# Shaping a minibinder against the sulfur carrier protein ThiS

The target, ThiS from Bacteroidales (possibly one domain of it): MRITINNQPVELSGEYITIAQLMTERGVKSGGTAIALNNRIVRHENWETTKLNEGDSITLISAAFGG

The starting minibinder, 84 residues long: SMKEEVKKALRFLIENMEKTTDIEVKRTLSNGFISLVKAGIFDYVDDEIEKLAQKILVAIAQNDPDLQKEAYRLFKKLEEKLNQ

Predicted complex (target, then binder):
């Protein structure tokens, strides 16, 4: 499955990938990070139940911007 | 009405942010949005204002890494207003 994260193309393995799983793989802390899926905020409480689809656009917005 | 004037301003901001390739113009538009939030536009939030604000905040975060922390703070402020 191919998505974008902050306009960078990303290839994901698997058919059923949630936002929570993606964030865990990327080492992203839930505190201090906001996520938009296709220009809509996804509240942290919904990360485990929000499935990613082919062509989805993810925007990570971090309070602790850094390396 | 005040809500309609807010919507017009937000549509202007996002349309012009999408049209320009000049980073200084994008930053000026981003700061314009920030000023509107400080002026209290989130006190008038409805479904359309929420959608426009989210789209603008996403654009700010994608266009300027230096404004990501400010974009995060404004997302949290919008969430707080929606929960009141």
């Amino acid at each position: 499955m191919r998505i974008t994260i902050n306009n960078q193309p990303v290839e994901l393995s698997g058919e059923y990938i949630t936002i929570a799983q993606l964030m865990t793989e990327r080492g992203v802390k839930s505190g201090g990070t906001a996520i938009a899926l296709n220009n809509r905020i996804v509240r942290h409480e919904n990360w485990e139940t929000t499935k990613l689809n082919e062509g989805d656009s993810i925007t990570l917005i971090s309070a602790a911007f850094g390396g | 009405s005040m809500k309609e004037e807010v919507k017009k301003a937000l549509r202007f901001l996002i349309e012009n942010m999408e049209k320009t390739t000049d980073i200084e113009v994008k930053r000026t538009l981003s700061n314009g949005f920030i000023s509107l939030v400080k002026a209290g536009i989130f006190d008038y939030v409805d479904d359309e204002i929420e959608k426009l604000a989210q789209k603008i905040l996403v654009a700010i975060a994608q266009n300027d890494p230096d404004l990501q922390k400010e974009a995060y703070r404004l997302f949290k402020k919008l969430e707080e207003k929606l929960n009141q």

The site spans the target's strand residues Thr33 to Ala36 and Thr59 to Ser62, with neighboring loops. It mixes hydrophobic side chains (Ile41, Ile61, Phe65) with polar and positive ones (Asn39, Arg40, Arg43), and faces the binder's third and fourth helices.

Every structure and binding outcome here is computed, and nothing has been measured. Each variant mutates the current lead, the best binder so far, and its mutations carry forward only if it takes the lead.

## 1. What follows from glutamine 62 to lysine, alanine 71 to glycine and asparagine 83 to serine?

Prediction: The variant is expected to be a much weaker binder. In the lead, Gln62 hydrogen-bonds to target Thr59 and Asn83 to target Arg43. Both bonds may be lost, and glycine may loosen helix 4, but the model cannot place this variant reliably.

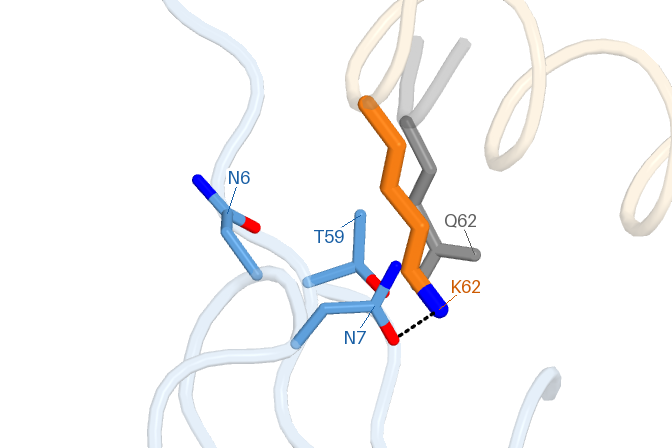
Glutamine 62 to lysine near target Asn6, Asn7 and Thr59, with the old side chain gray, the new one orange and target residues blue. These views use one predicted model apiece and draw its polar contacts as dashes; the discussion ignores those that don't recur across predictions.

## 2. What about tyrosine 72 to glutamate, phenylalanine 75 to tyrosine and glutamate 79 to aspartate?

Prediction: These mutations are predicted to be very harmful. Binder Tyr72 lies against target Gly32, Thr33, Ala34 and Ala63, and binder Phe75 against target Ile41 and Ile61. Added charge and polarity plausibly suit this largely nonpolar surface poorly, though no dependable complex emerges to confirm it.

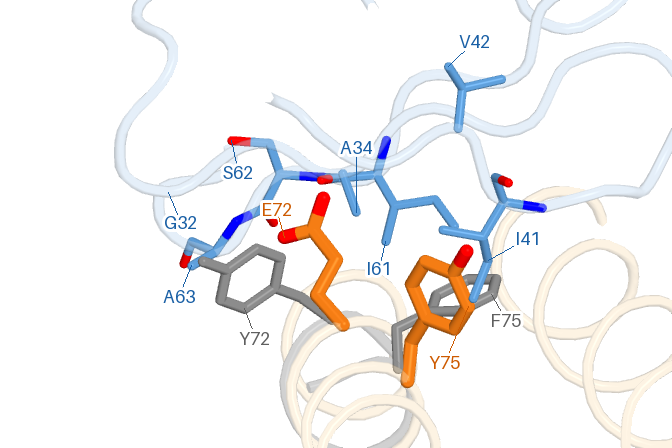
Tyrosine 72 to glutamate and phenylalanine 75 to tyrosine, overlaid on the lead's pose near target Gly32, Ala34, Ile41 and Ile61.

## 3. How do lysine 51 to arginine, glutamine 62 to asparagine and glutamate 79 to glutamine fare?

Prediction: They are predicted to be harmless, and the lead stays. Binder Asn62 keeps the hydrogen bond to target Thr59 and also meets Asn7, while binder Val58 reaches target Ala36. These gains may offset the losses, which include position 51's contact with target Arg40 and hydrogen bonds to target Ile41 and Arg43.

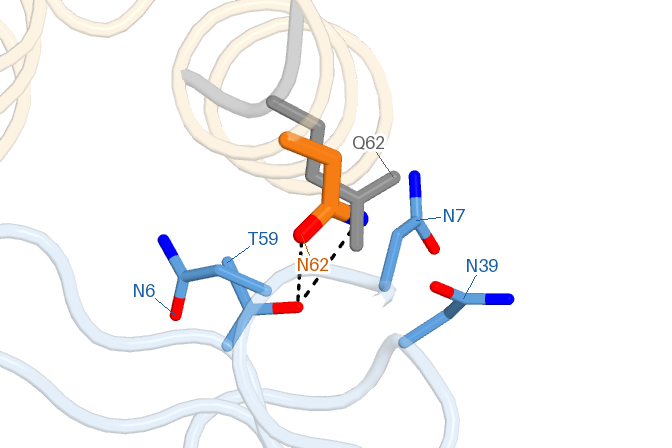
Glutamine 62 to asparagine beside target Asn6, Asn7, Asn39 and Thr59.

## 4. What comes of valine 58 to glutamine, lysine 69 to tyrosine and phenylalanine 75 to threonine?

Prediction: By the model, this variant is less likely to bind. It replaces two hydrophobic residues, Val58 against target Asn39 and Thr59, and Phe75 against target Ile41 and Ile61. Polar substitutes probably cover these surfaces less well, but their placement is uncertain.

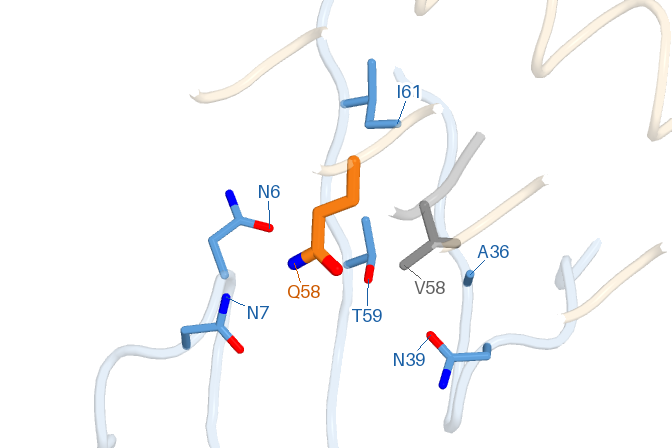
Valine 58 to glutamine among target Ala36, Asn39, Thr59 and Ile61.

## 5. What happens with lysine 51 to glutamate, alanine 61 to methionine and lysine 69 to asparagine?

Prediction: The set is predicted to weaken binding. Glutamate could attract target Arg40, but methionine may be too large where binder Ala61 meets target Ile61. Without a trustworthy structure, the cause stays open.

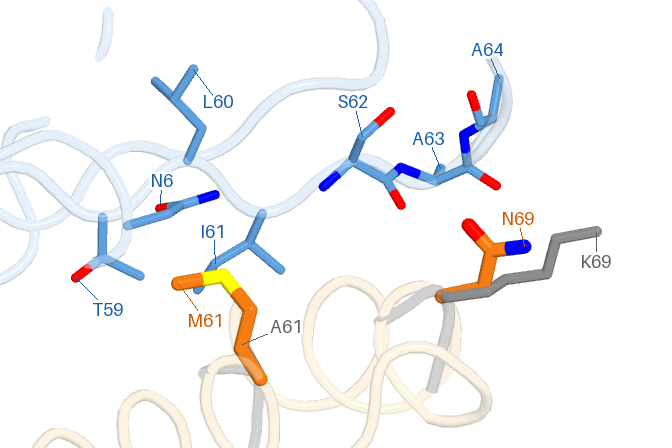
Alanine 61 to methionine and lysine 69 to asparagine, overlaid on the lead's pose near target Thr59, Ile61, Ser62 and Ala63.

## 6. What about glutamine 54 to aspartate, alanine 71 to leucine and glutamate 79 to aspartate?

Prediction: A weaker binder is expected. Binder Gln54 hydrogen-bonds to the backbone of target Ile41, which aspartate may not reach, and leucine might crowd target Ile61. Both ideas are tentative, since the model settles on no clear arrangement.

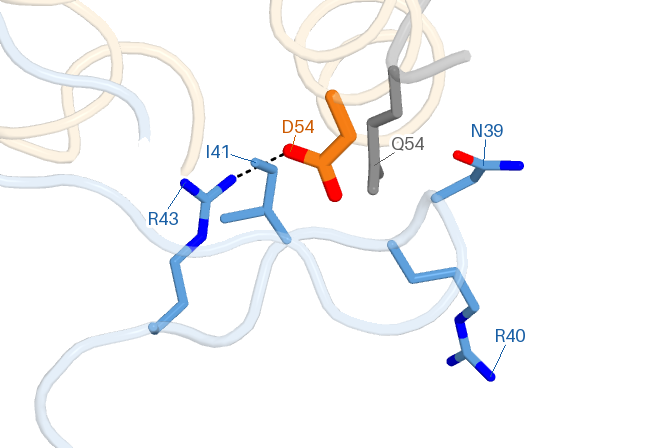
Glutamine 54 to aspartate near target Asn39, Arg40, Ile41 and Arg43.

## 7. What does lysine 77 to leucine do?

Prediction: The mutation is predicted to be harmless, and it is not kept. Neither side chain at this helix 4 position makes lasting contact with the target, which probably explains the indifference.

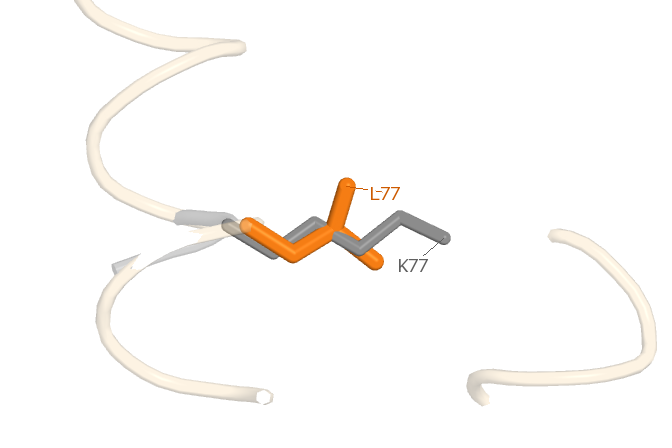
Lysine 77 to leucine, with no target residue close enough to draw.

## 8. How do lysine 55 to glutamine, glutamine 62 to leucine and asparagine 83 to tyrosine fare?

Prediction: The variant is predicted to bind much more tightly, and it becomes the current lead. Binder Leu62 gives up a hydrogen bond to target Thr59 but rests against both Thr59 and Asn6. Binder Tyr83 likewise trades a hydrogen bond to target Arg43 for packing against it, a pairing that suits an aromatic ring and arginine's flat tip.

Position 55 still only grazes target Asn39, while binder Glu79 gains contact with target Ile41. Better packing at both ends of the interface is a plausible reason, though no single mutation can be credited.

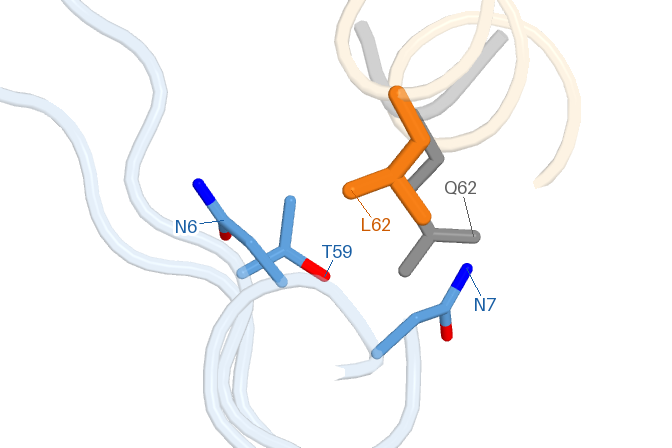
Glutamine 62 to leucine beside target Asn6, Asn7 and Thr59.

## 9. What follows from lysine 76 to glutamate?

Prediction: Binding is predicted to weaken greatly. Neither residue steadily touches the target. Nearby, binder Glu79 leaves target Ile41 and forms a salt bridge with target Arg43. That may be a poor exchange, but the contacts do not readily explain so large a loss.

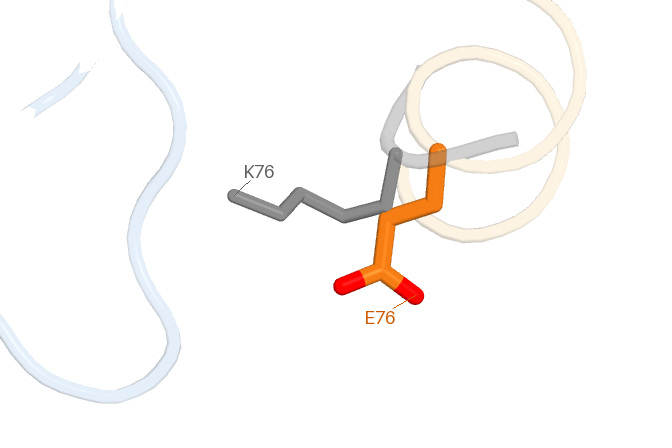
Lysine 76 to glutamate, with no target residue near enough to show.

## 10. What comes of glutamine 68 to lysine?

Prediction: The model makes this variant far less likely to bind. Binder Gln68 touches target Ile61 and hydrogen-bonds to the backbone of target Ser62. Lysine's charged tip probably cannot stand in for the amide, although the new complex is too uncertain to inspect.

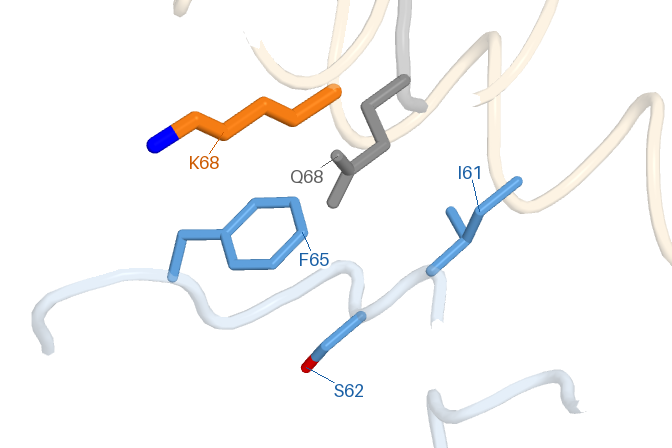
Glutamine 68 to lysine near target Ile61, Ser62 and Phe65.

## 11. What happens with glutamine 54 to valine, glutamine 55 to histidine and leucine 78 to phenylalanine?

Prediction: Together they are predicted to be harmful. Binder Val54 touches target Asn39 and Ile41 but loses glutamine's backbone hydrogen bond, and binder Phe78 only brushes the Ile41 that leucine rests on. These losses may outweigh a new salt bridge from binder Asp47 to target Arg40.

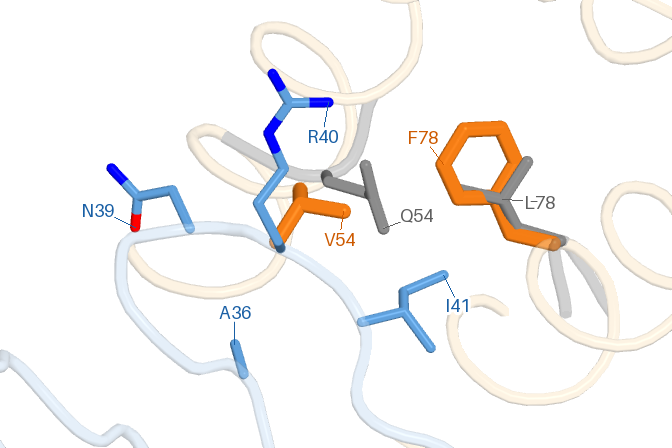
Glutamine 54 to valine and leucine 78 to phenylalanine around target Asn39, Arg40 and Ile41.

## 12. What does glutamate 79 to aspartate do?

Prediction: The variant is predicted to bind more weakly. Binder Glu79 lies against target Ile41 and Arg43, whereas the shorter aspartate makes only a salt bridge with Arg43. As in variant 9, the charge pair seems not to repay the lost packing.

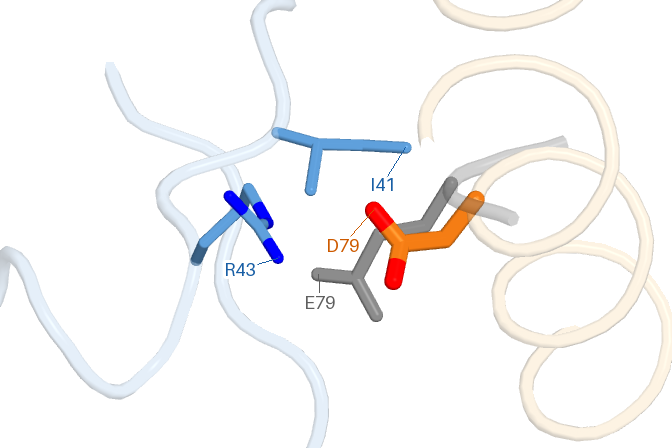
Glutamate 79 to aspartate beside target Ile41 and Arg43.

## 13. What about glutamine 68 to glycine?

Prediction: This is expected to be a weaker binder. Glycine hardly reaches target Ile61 and Ser62, and the hydrogen bond to the Ser62 backbone disappears. It may also make helix 4 less stable.

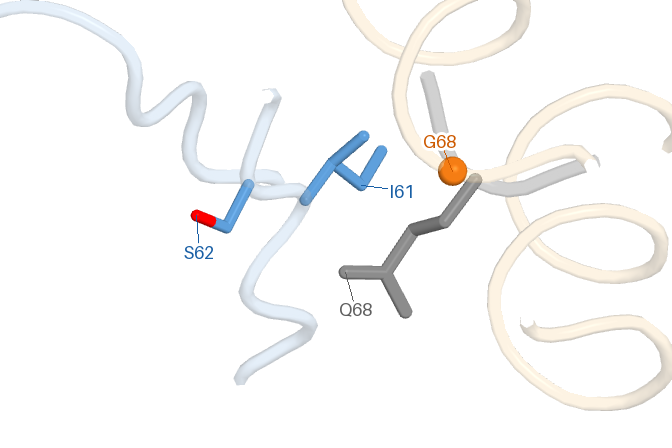
Glutamine 68 to glycine near target Ile61 and Ser62.

## 14. How does leucine 78 to valine fare?

Prediction: The mutation is predicted to be very harmful. Both residues touch target Ile41, so the contacts alone give no explanation. Valine is shorter and less comfortable in a helix, and either trait could matter.

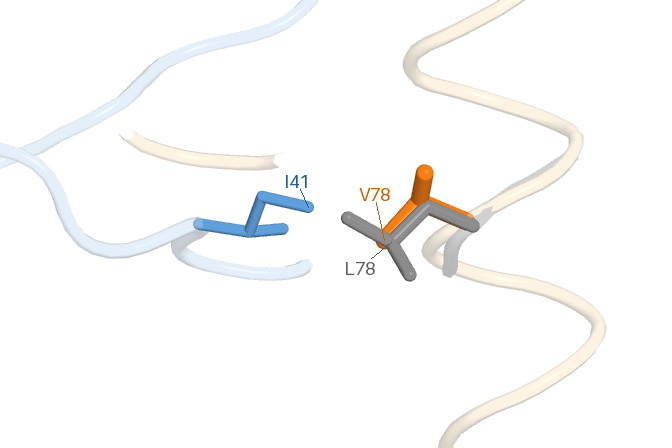
Leucine 78 to valine beside target Ile41.

## 15. What follows from valine 58 to isoleucine?

Prediction: Much weaker binding is predicted. Isoleucine keeps valine's contact with target Thr59 and adds target Ala36 and Asn39. Those extra contacts may reflect crowding, with one more carbon forced into a space that valine already fills.

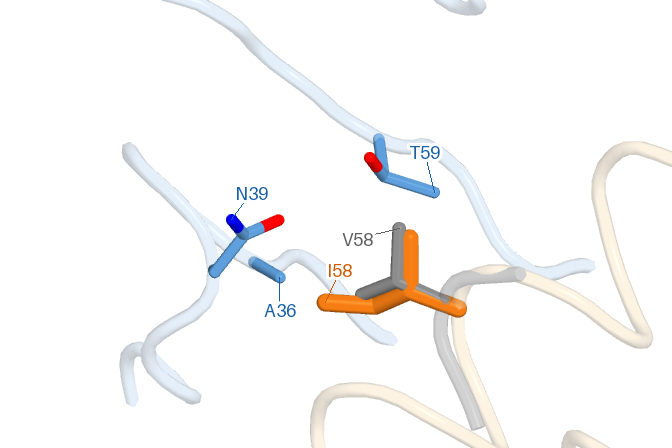
Valine 58 to isoleucine among target Ala36, Asn39 and Thr59.

## 16. What comes of glutamate 50 to methionine, leucine 62 to phenylalanine and glutamine 68 to histidine?

Prediction: By the model, binding becomes far less likely. Binder Glu50 has no stable target contact, but Leu62 fits against target Asn6 and Thr59, and binder Gln68 bonds to target Ser62. Rigid rings may fit these two spots poorly, though no reliable structure shows it.

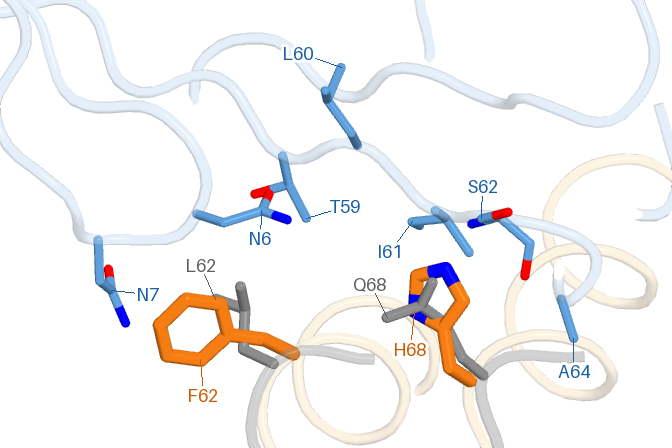
Leucine 62 to phenylalanine and glutamine 68 to histidine, overlaid on the lead's pose near target Asn6, Thr59, Ile61 and Ser62.

## 17. What does glutamine 54 to threonine do?

Prediction: It is predicted to strengthen binding, and the variant becomes the current lead. Threonine sits against target Asn39 and Arg40, and binder Glu50 takes over hydrogen bonding to the backbone of target Ile41. Target Arg40 also gains a salt bridge with binder Asp47 and contact with binder Lys51. The shorter side chain may let helix 3 settle closer to this loop.

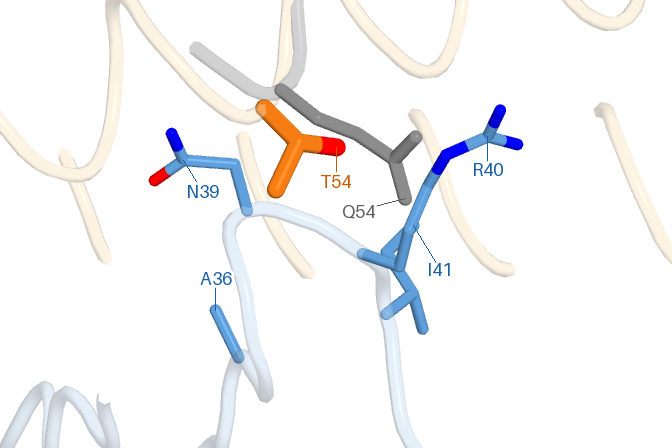
Glutamine 54 to threonine near target Ala36, Asn39, Arg40 and Ile41.

## 18. What happens with aspartate 47 to glutamate, glutamine 68 to asparagine and glutamate 79 to lysine?

Prediction: A much weaker binder is expected. The longer glutamate may disturb the salt bridge to target Arg40, asparagine may fall short of target Ser62, and lysine could repel target Arg43. The modelled complex is too doubtful to distinguish these causes.

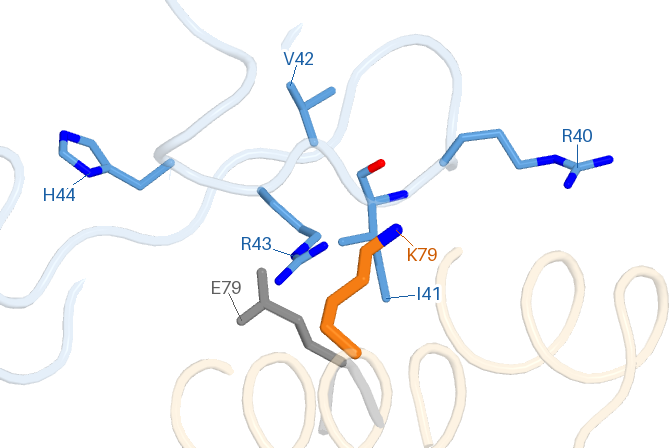
Glutamate 79 to lysine, overlaid on the lead's pose near target Ile41, Arg43 and His44.

## 19. How does threonine 54 to serine fare?

Prediction: The mutation is predicted to be harmful. Serine only skims target Asn39, Arg40 and Ile41, and Ile41 loses both its hydrogen bond with binder Glu50 and its contact with binder Leu78. Threonine's methyl group thus appears to support the neighboring contacts as well as its own.

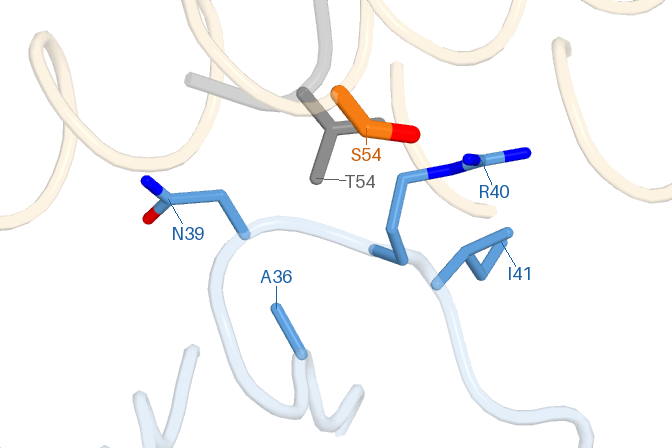
Threonine 54 to serine near target Ala36, Asn39, Arg40 and Ile41.

## Which design comes out best?

Variant 17 does, and it is predicted to bind much more tightly than the start, with a confidently modelled interface. It carries glutamine 54 to threonine, lysine 55 to glutamine, glutamine 62 to leucine and asparagine 83 to tyrosine.

Its sequence: SMKEEVKKALRFLIENMEKTTDIEVKRTLSNGFISLVKAGIFDYVDDEIEKLATQILVAIALNDPDLQKEAYRLFKKLEEKLYQ

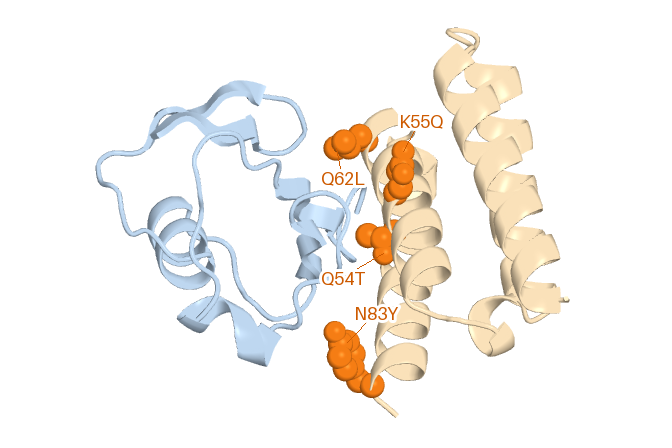
The whole final complex, with the target pale blue, the binder pale orange and the side chains that differ from the start as orange spheres.

## What does this target want from a binder?

The predictions favor a hydrophobic center on helix 4. Binder Tyr72 covers the target around Ala34 and Ala63, and binder Phe75 spans target Ile41 and Ile61, although neither ring is tested alone. Leucine at 78 and glutamate at 79 complete the cover of target Ile41, while glutamine at 68 bonds to the backbone of target Ser62.

On helix 3, they favor compact side chains: valine at 58 against target Thr59, and threonine at 54 against target Asn39 and Arg40. Acidic residues at 47 and 50 pair with that arginine. At the ends of the interface, leucine at 62 and tyrosine at 83 are favored as a set with glutamine at 55.

The predictions argue against extra bulk at 58, shorter side chains at 78 or 79, serine at 54 and every tested replacement for binder Gln68. They also disfavor glutamate at 76, even though it has no steady target contact. A new salt bridge to target Arg43 appears not to be worth losing the packing against target Ile41.